# Nanobody designs against an archaeal sigma 54 modulation protein / S30EA ribosomal protein

Target sequence: MNVELVKFPEFDEVDEKLFESALSHFFKKVGEDAKLHLDLKQYKKGGLRIQHEVHGTLSIRGKKFFASNEDWILINTLQSVLDKLAKEVKKADSKKD

Starting nanobody, numbered sequentially along the chain: QVQLVESGGGLVQPGGSLRLSCAASRSISGFFEMGWYRQAPGKERESVASHIRGESPTYADSVKGRFTISRDNAKNTVYLQMNSLKPEDTAVYYCTTFQLSESPNSWGQGTQVTVSS

Folding the sequences together gives this model.
């Protein structure tokens, strides 16, 4: 898989394994030749709460796809972006022929 | 950031065999994925073989049954055994590693494989 994560903190061991599994599943779905770029922005809101904004860019077969999501839980935010990108690829493939 | 150096490329006749090596600058036992990609002139880089920790290796359809990825953790080295080589296997072959804590992927500089009469 070809993946770049920008501005991400260290994952704890549990979240690391969950995201690695999600990436493996995602690339099996969209294709191993894809390049994935994920950018994180974090916002402090109301004391100690942190909101996570993730932007995803997927490049495959000369096409680019974009998705983003915001959530209070980083791993949920990441999974949602992957799901949105996979849907965009499927939608684009369905429009051929 | 890990450094990767590929070797073992060369000129070989169709039907021949080569073993590519990828030496890592540190332990490879902890990496989530290690893989091989190739790029032919005028083409985009494509996945050839991938090994994800705890799973069976996967291969591109064009190389299944001919290529085998393996690891030697004691030597910090990944191999690609290439058998029954065809002219369409001619490319620069790149080793890569992926680990979330070390994003983006690490890439080697590549080794040329040429399959020709």
């Amino acid at each position: 898989m070809n993946v770049e994560l920008v501005k991400f903190p260290e994952f704890d061991e549990v979240d690391e394994k969950l995201f690695e599994s999600a990436l493996s599943h995602f690339f099996k779905k969209v294709g191993e030749d894809a390049k994935l770029h994920l950018d994180l922005k974090q916002y402090k809101k109301g004391g100690l709460r942190i909101q996570h904004e993730v932007h995803g860019t997927l490049s495959i077969r000369g096409k680019k796809f974009f998705a983003s999501n915001e959530d209070w839980i980083l791993i949920n935010t990441l999974q949602s972006v992957l799901d949105k990108l996979a849907k965009e690829v499927k939608k684009a493939d369905s429009k051929k022929d | 950031q890990v450094q990767l150096v590929e070797s073992g490329g060369g000129l070989v006749q169709p039907g021949g065999s080569l073993r590519l090596s990828c030496a890592a600058s540190r332990s490879i036992s902890g990496f989530f994925e290690m893989g091989w990609y190739r790029q032919a002139p005028g083409k985009e880089r494509e996945s050839v073989a991938s090994h994800i920790r705890g799973e069976s290796p996967t291969y591109a359809d064009s190389v299944k049954g001919r290529f085998t990825i393996s690891r030697d953790n004691a030597k910090n080295t990944v191999y690609l055994q290439m058998n029954s080589l065809k002219p369409e296997d001619t490319a620069v072959y790149y080793c890569t590693t992926f680990q979330l804590s070390e994003s983006p992927n690490s890439w080697g500089q590549g080794t040329q494989v040429t399959v020709s009469s």

All structures here are computational predictions, and all outcomes are estimated from their interfaces rather than measured.

## 1. p.Phe32Glu and p.Phe98Tyr

The starting nanobody is the first template, the design to beat. Its Phe32 (CDR1) rests against target Met1 and Glu20, and its Phe98 (CDR3) against target Met1, Val3 and Leu23. Our model suggests that these substitutions severely hinder recognition, so the template stays. No reliable pose emerges. Both add polarity beside hydrophobic residues, and the new carboxylate may also repel target Glu20.

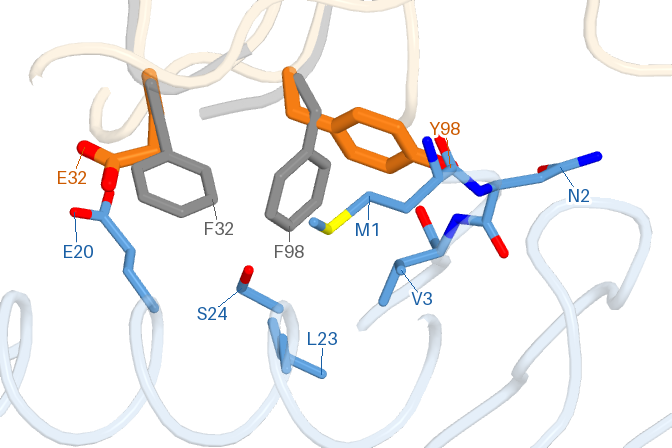
p.Phe32Glu and p.Phe98Tyr overlaid on the template's pose near target Met1, Val3, Glu20 and Leu23, with old side chains gray, new ones orange and target residues blue. Throughout, dashed lines are the polar contacts of just the one model drawn; the text follows the consensus of the predictions, so the two can differ.

## 2. p.Phe32Tyr

The binder ring lying against target Met1 and Glu20 gains a hydroxyl. With this substitution, the template is predicted to be outperformed, and the variant replaces it. Tyr32 keeps both contacts and adds a hydrogen bond to the backbone of target Glu20, which likely explains the gain.

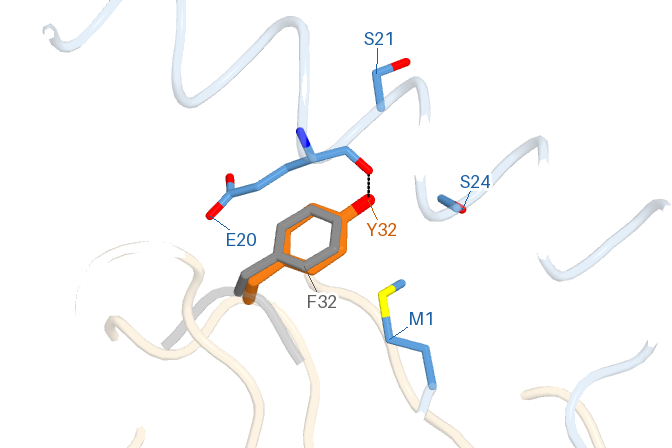
p.Phe32Tyr with target Met1, Glu20, Ser21 and Ser24.

## 3. p.Glu33His, p.Glu55Asp and p.Ser103Gly

Binder Glu33 (CDR1) touches target Met1 and hydrogen-bonds to its backbone, close to the like charge of target Glu32. Binder Glu55 (CDR2) forms a salt bridge with target Lys28, while Ser103 (CDR3) contacts target Leu5 and bonds to its backbone. The computed consequence is that binding worsens sharply, and the template stands. Without a dependable pose, no single substitution can be blamed.

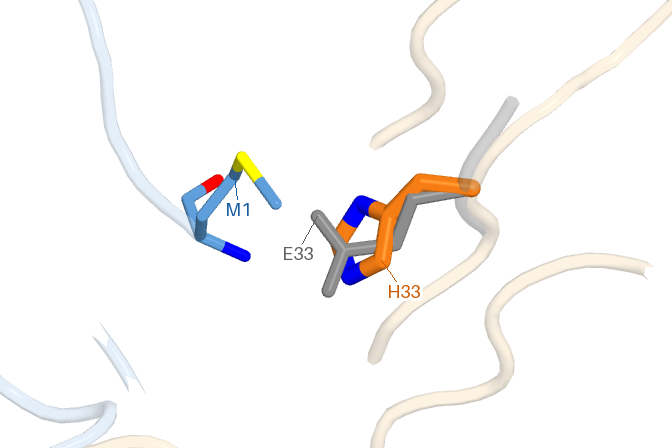
p.Glu33His overlaid on the template's pose beside target Met1.

## 4. p.Tyr32Leu, p.Leu100Ile and p.Pro104Gln

Binder Tyr32 touches target Met1 and Glu20. In CDR3, Leu100 lies against target Leu5, Phe11, Glu16, Phe19 and Glu20, and Pro104 against target Glu4. The variant is predicted to bind much more strongly and becomes the template.

Leu32 and Ile100 both reach target Leu23, though both positions lose hydrogen bonds to Glu20 and Ile100 leaves Leu5. Gln104 still meets Glu4. Elsewhere, binder Ser47, Ser50 and Ile52 gain packing, while Gln99, Ser103 and Trp107 each lose a contact. A closer hydrophobic fit around the target helix may outweigh the lost bonds, but the credit cannot be divided.

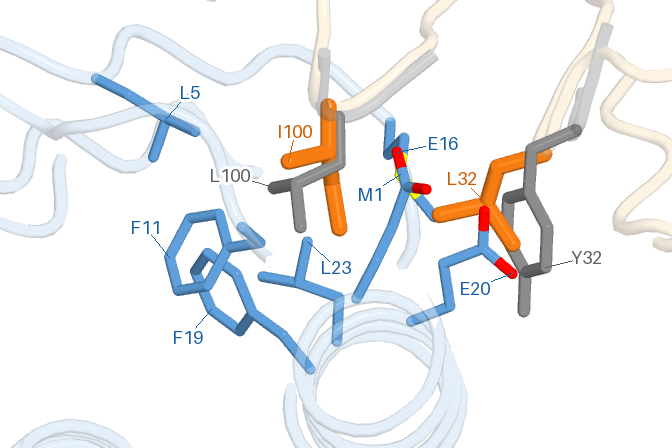
p.Tyr32Leu and p.Leu100Ile among target Met1, Phe11, Phe19, Glu20 and Leu23.

## 5. p.Phe98Tyr and p.Ser101Asn

Binder Phe98 sits against target Met1, Val3 and Leu23, whereas Ser101 only grazes target Glu16. The predicted binding outlook is strongly negative, so neither substitution is kept. As in design 1, a Tyr98 variant has no trustworthy pose. Its hydroxyl may be unwelcome in this nonpolar patch, although it has not been tried alone.

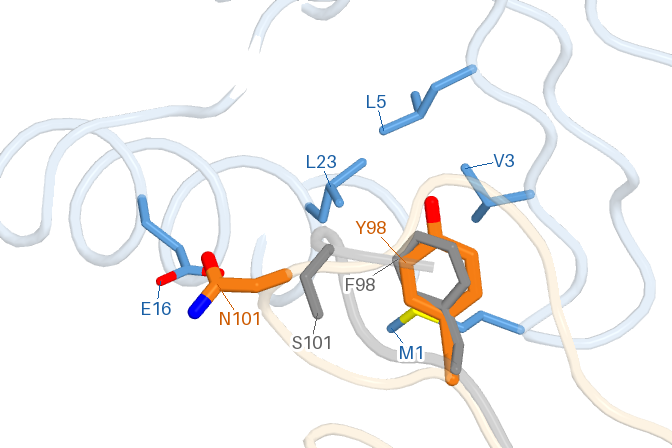
p.Phe98Tyr and p.Ser101Asn overlaid on the template's pose near target Met1, Val3, Glu16 and Leu23.

## 6. p.Phe98Val and p.Gln104Trp

Binder Phe98 covers target Met1, Val3 and Leu23, and Gln104 touches target Glu4. Our model suggests that the pair greatly impairs recognition, and the template remains. The pose is again uncertain. Valine may be too small to fill the ring's space, or tryptophan may crowd the target strand.

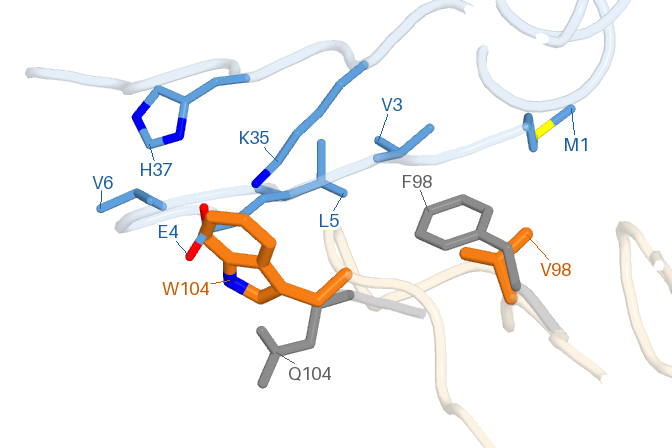
p.Phe98Val and p.Gln104Trp overlaid on the template's pose near target Met1, Val3, Glu4 and Leu5.

## 7. p.Glu33His and p.Ser103Gly

Binder Glu33 bonds to target Met1 near the acidic target Glu32, and Ser103 shares a main-chain hydrogen bond with target Leu5. With these substitutions, the template is expected to be surpassed, and both are carried forward. His33 preserves the Met1 contacts without the charge clash, a plausible source of the gain. Gly103 retains the Leu5 bond, which needs no side chain.

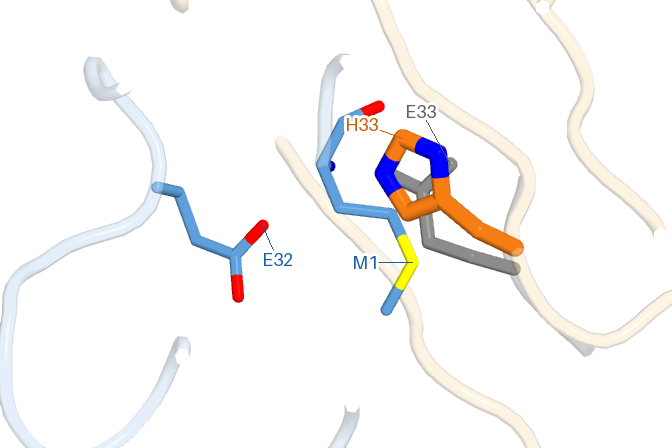
p.Glu33His with target Met1 and Glu32.

## 8. p.Glu55Asp and p.Gln99Ala

Binder Glu55 lies against target Lys28 in a salt bridge, while Gln99 has no consistent target partner. In the prediction, binding improves, making this the template. The shorter Asp55 keeps the bridge and adds a hydrogen bond to target Ser24, which may account for the benefit. Ala99 makes no steady contact either.

All three substitutions from design 3 are now in place, so their effect apparently depends on the surrounding sequence.

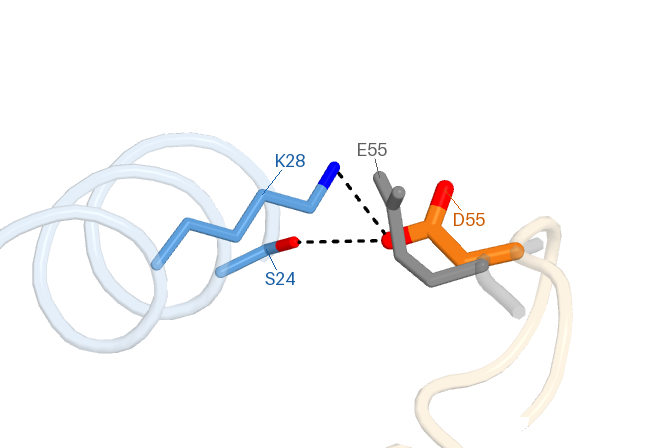
p.Glu55Asp with target Ser24 and Lys28.

## 9. p.Thr58Asn, p.Gly103Arg and p.Gln104Arg

Binder Thr58 (CDR2) brushes target Glu32, Gly103 pairs with the backbone of target Leu5, and Gln104 touches target Glu4. The variant is predicted to bind about as strongly, and the template is kept. Arg103 adds packing with target Leu5 and Phe8 and hydrogen bonds to the Phe8 and Pro9 backbone, while the other two positions keep their partners. The contacts do not explain why nothing is gained.

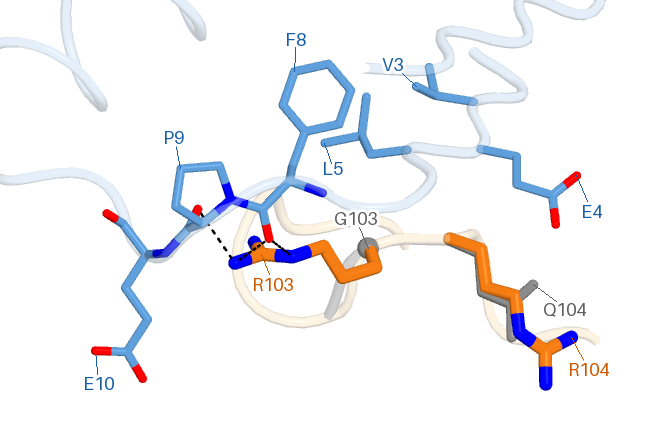
p.Gly103Arg and p.Gln104Arg near target Glu4, Leu5, Phe8 and Pro9.

## 10. p.Ile100Arg

Binder Ile100 nestles among target Phe11, Glu16, Phe19, Glu20 and Leu23. The computed binding outlook is very unfavorable, and isoleucine stays. Arg100 gains a salt bridge with target Glu16, a bond to the Pro9 backbone and contact with Leu5, but leaves Phe11, Glu20 and Leu23. Polar bonds at the rim apparently cannot replace hydrophobic filling of this pocket.

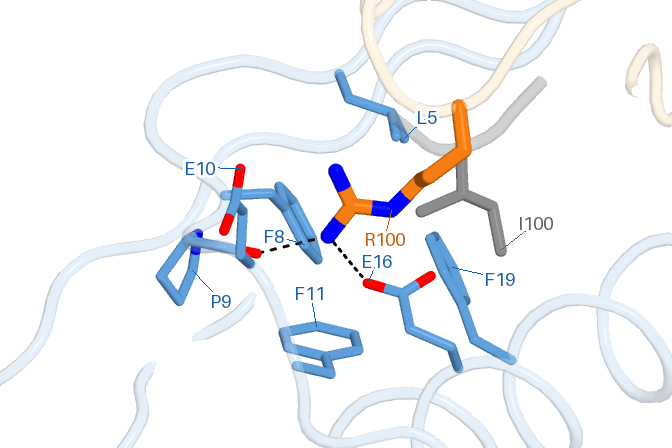
p.Ile100Arg with target Leu5, Pro9, Phe11, Glu16 and Phe19.

## 11. p.Ser50His, p.Phe98Met and p.Gln104Lys

Binder Ser50 (CDR2) hydrogen-bonds to target Glu32, Phe98 now covers target Met1, Val3 and Leu5, and Gln104 meets target Glu4. Our model suggests that these substitutions markedly weaken recognition, so they are dropped. His50 touches Glu32 without the bond, Met98 misses Leu5, and binder Ile52 loses target Ser24. Lys104 keeps its partner, so the other two substitutions are likelier causes.

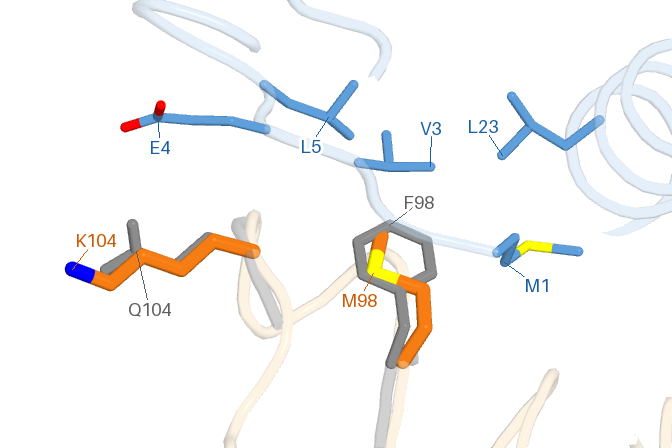
p.Phe98Met and p.Gln104Lys near target Met1, Val3, Glu4 and Leu5.

## 12. p.Arg53Lys and p.Gln104Lys

Binder Arg53 (CDR2) forms a salt bridge with target Glu20, and Gln104 rests on target Glu4. With this pair, the template is predicted to be roughly matched, and it stays. Both lysines preserve the existing contacts, though binder Phe98 loses target Met1. Either positive side chain seems adequate at position 53, and lysine at 104 looks an unlikely cause of the decline in design 11.

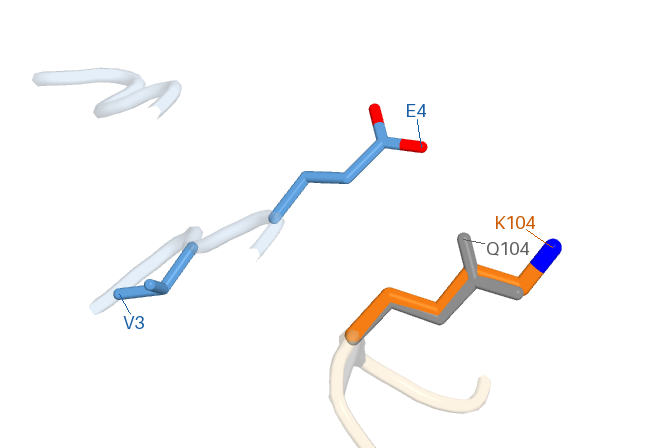
p.Gln104Lys with target Val3 and Glu4.

## 13. p.Ser50Thr and p.Ile100Met

Binder Ser50 bonds to target Glu32, and Ile100 fills the pocket lined by target Phe11, Phe19 and Leu23. The modelled result is that binding worsens, leaving the template unchanged. Thr50 loses the bond, and Met100 trades target Leu23 for Leu5. Binder Phe98 picks up Leu23, but Leu32 loses it, and Ile52 and Asp55 both lose target Ser24. Either substitution could be loosening the hold on the helix.

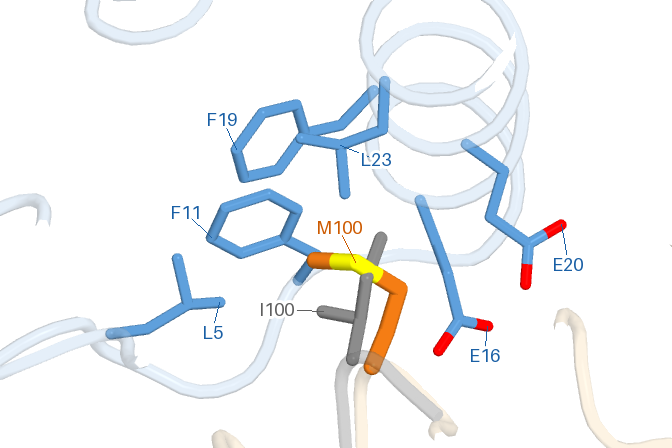
p.Ile100Met with target Leu5, Phe11, Phe19 and Leu23.

## 14. p.Leu32Val and p.Gly103Asp

Binder Leu32 spans target Met1, Glu20 and Leu23, while Gly103 bonds to the main chain of target Leu5. The variant is predicted to bind far less strongly and is set aside. Val32 reaches only Glu20, and binder Ile100 also loses Leu23. Asp103 keeps the backbone bond, but its charge may suit this acidic region of the target poorly.

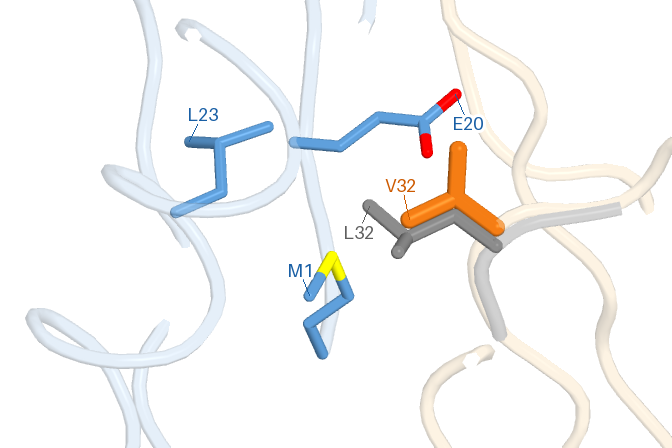
p.Leu32Val with target Met1, Glu20 and Leu23.

## 15. p.Ser50Leu

Binder Ser50 both touches and hydrogen-bonds to target Glu32. The predicted binding outlook is negative, so serine is retained. Leu50 keeps only the packing. Binder Ser47 gains a bond to target Asp33, but Leu32 loses target Leu23 and Ile52 loses target Ser24. Histidine, threonine and leucine all forfeit the Glu32 bond, suggesting that serine's small size matters along with its hydroxyl.

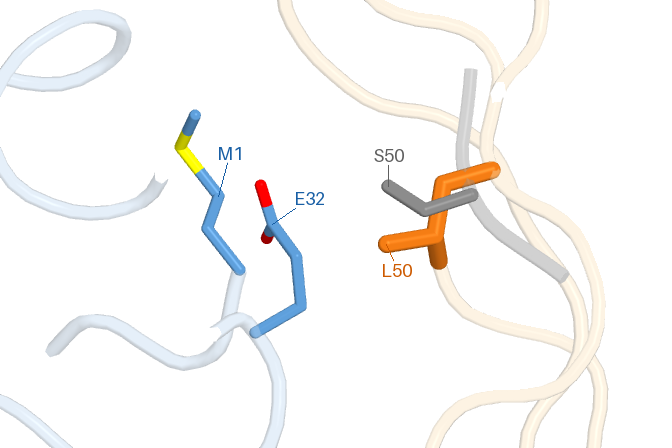
p.Ser50Leu with target Met1 and Glu32.

## 16. p.Arg53Lys and p.Gln104Pro

Binder Arg53 pairs with target Glu20, and Gln104 lies against target Glu4. Our model suggests that the substitutions hinder recognition, and the template holds. Both contacts survive and binder Phe98 gains target Leu23, but Gly103 loses its backbone bond to target Leu5. Since Lys53 is tolerated in design 12, the rigid proline probably disturbs the neighboring main chain.

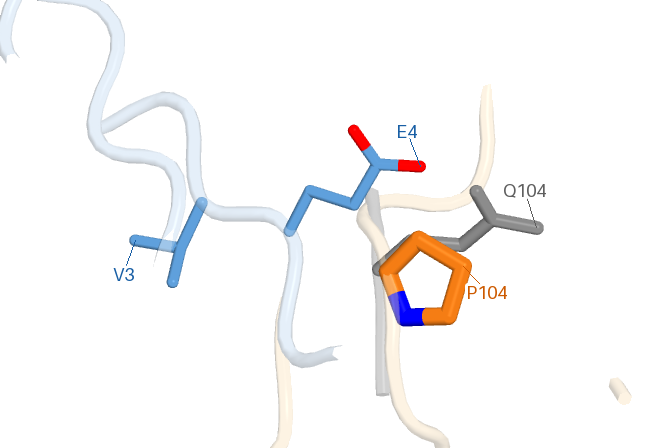
p.Gln104Pro with target Val3 and Glu4.

## 17. p.Leu32Val

Binder Leu32, which touches target Met1, Glu20 and Leu23, is shortened by one carbon. The template is predicted to remain the better binder and is kept. Val32 holds Met1 and Glu20, but both it and binder Ile100 lose Leu23, so valine seems too short. The drop is smaller than in design 14, suggesting that Asp103 adds a penalty there.

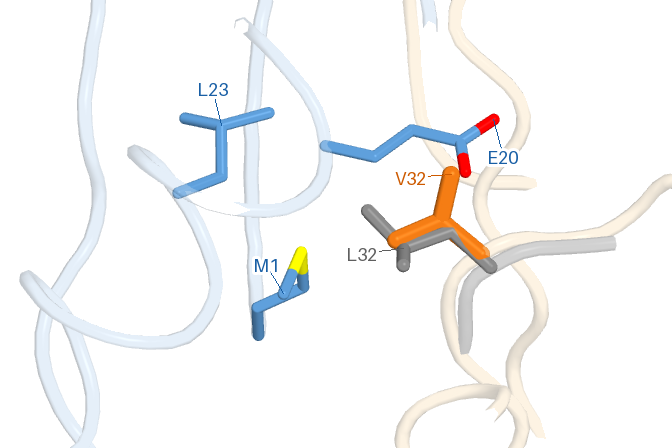
p.Leu32Val beside target Met1, Glu20 and Leu23.

## What the predictions favor

Design 8 is the best overall, with a confidently modelled interface and much better predicted binding than the starting nanobody. It carries p.Phe32Leu, p.Glu33His, p.Glu55Asp, p.Gln99Ala, p.Leu100Ile, p.Ser103Gly and p.Pro104Gln.

Final sequence: QVQLVESGGGLVQPGGSLRLSCAASRSISGFLHMGWYRQAPGKERESVASHIRGDSPTYADSVKGRFTISRDNAKNTVYLQMNSLKPEDTAVYYCTTFAISEGQNSWGQGTQVTVSS

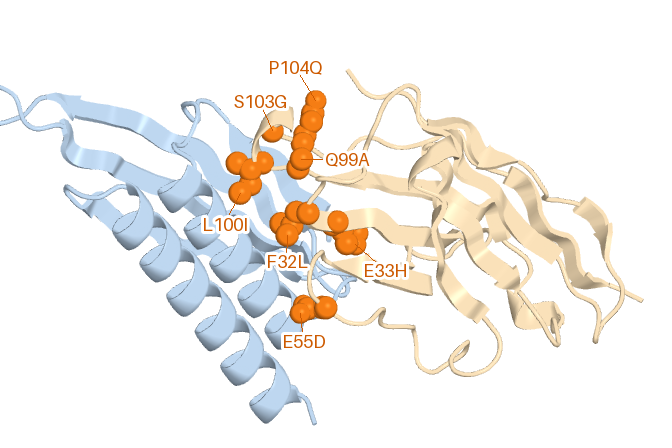
The final complex, with the target pale blue, the binder pale orange and side chains that differ from the start as orange spheres.

The predictions favor a hydrophobic core of binder Leu32, Phe98 and Ile100, covering target Met1, Val3, Leu5, Phe11, Phe19 and Leu23. Binder Gly103 and Asn105 pair with the target's first strand through the backbone, while His33 and Tyr37 bond to the main chain of target Met1.

Around this core, the models favor a positive residue at binder position 53 for target Glu20, a short acid at 55 for target Ser24 and Lys28, and serine at 50 for target Glu32. Binder position 104 appears to accept glutamine, lysine or arginine.

The predictions argue against arginine at binder position 100, valine at 32 and larger residues at 50. On evidence from combined substitutions only, they also discourage replacing Phe98, placing acids at 32, 33 or 103, and putting proline at 104.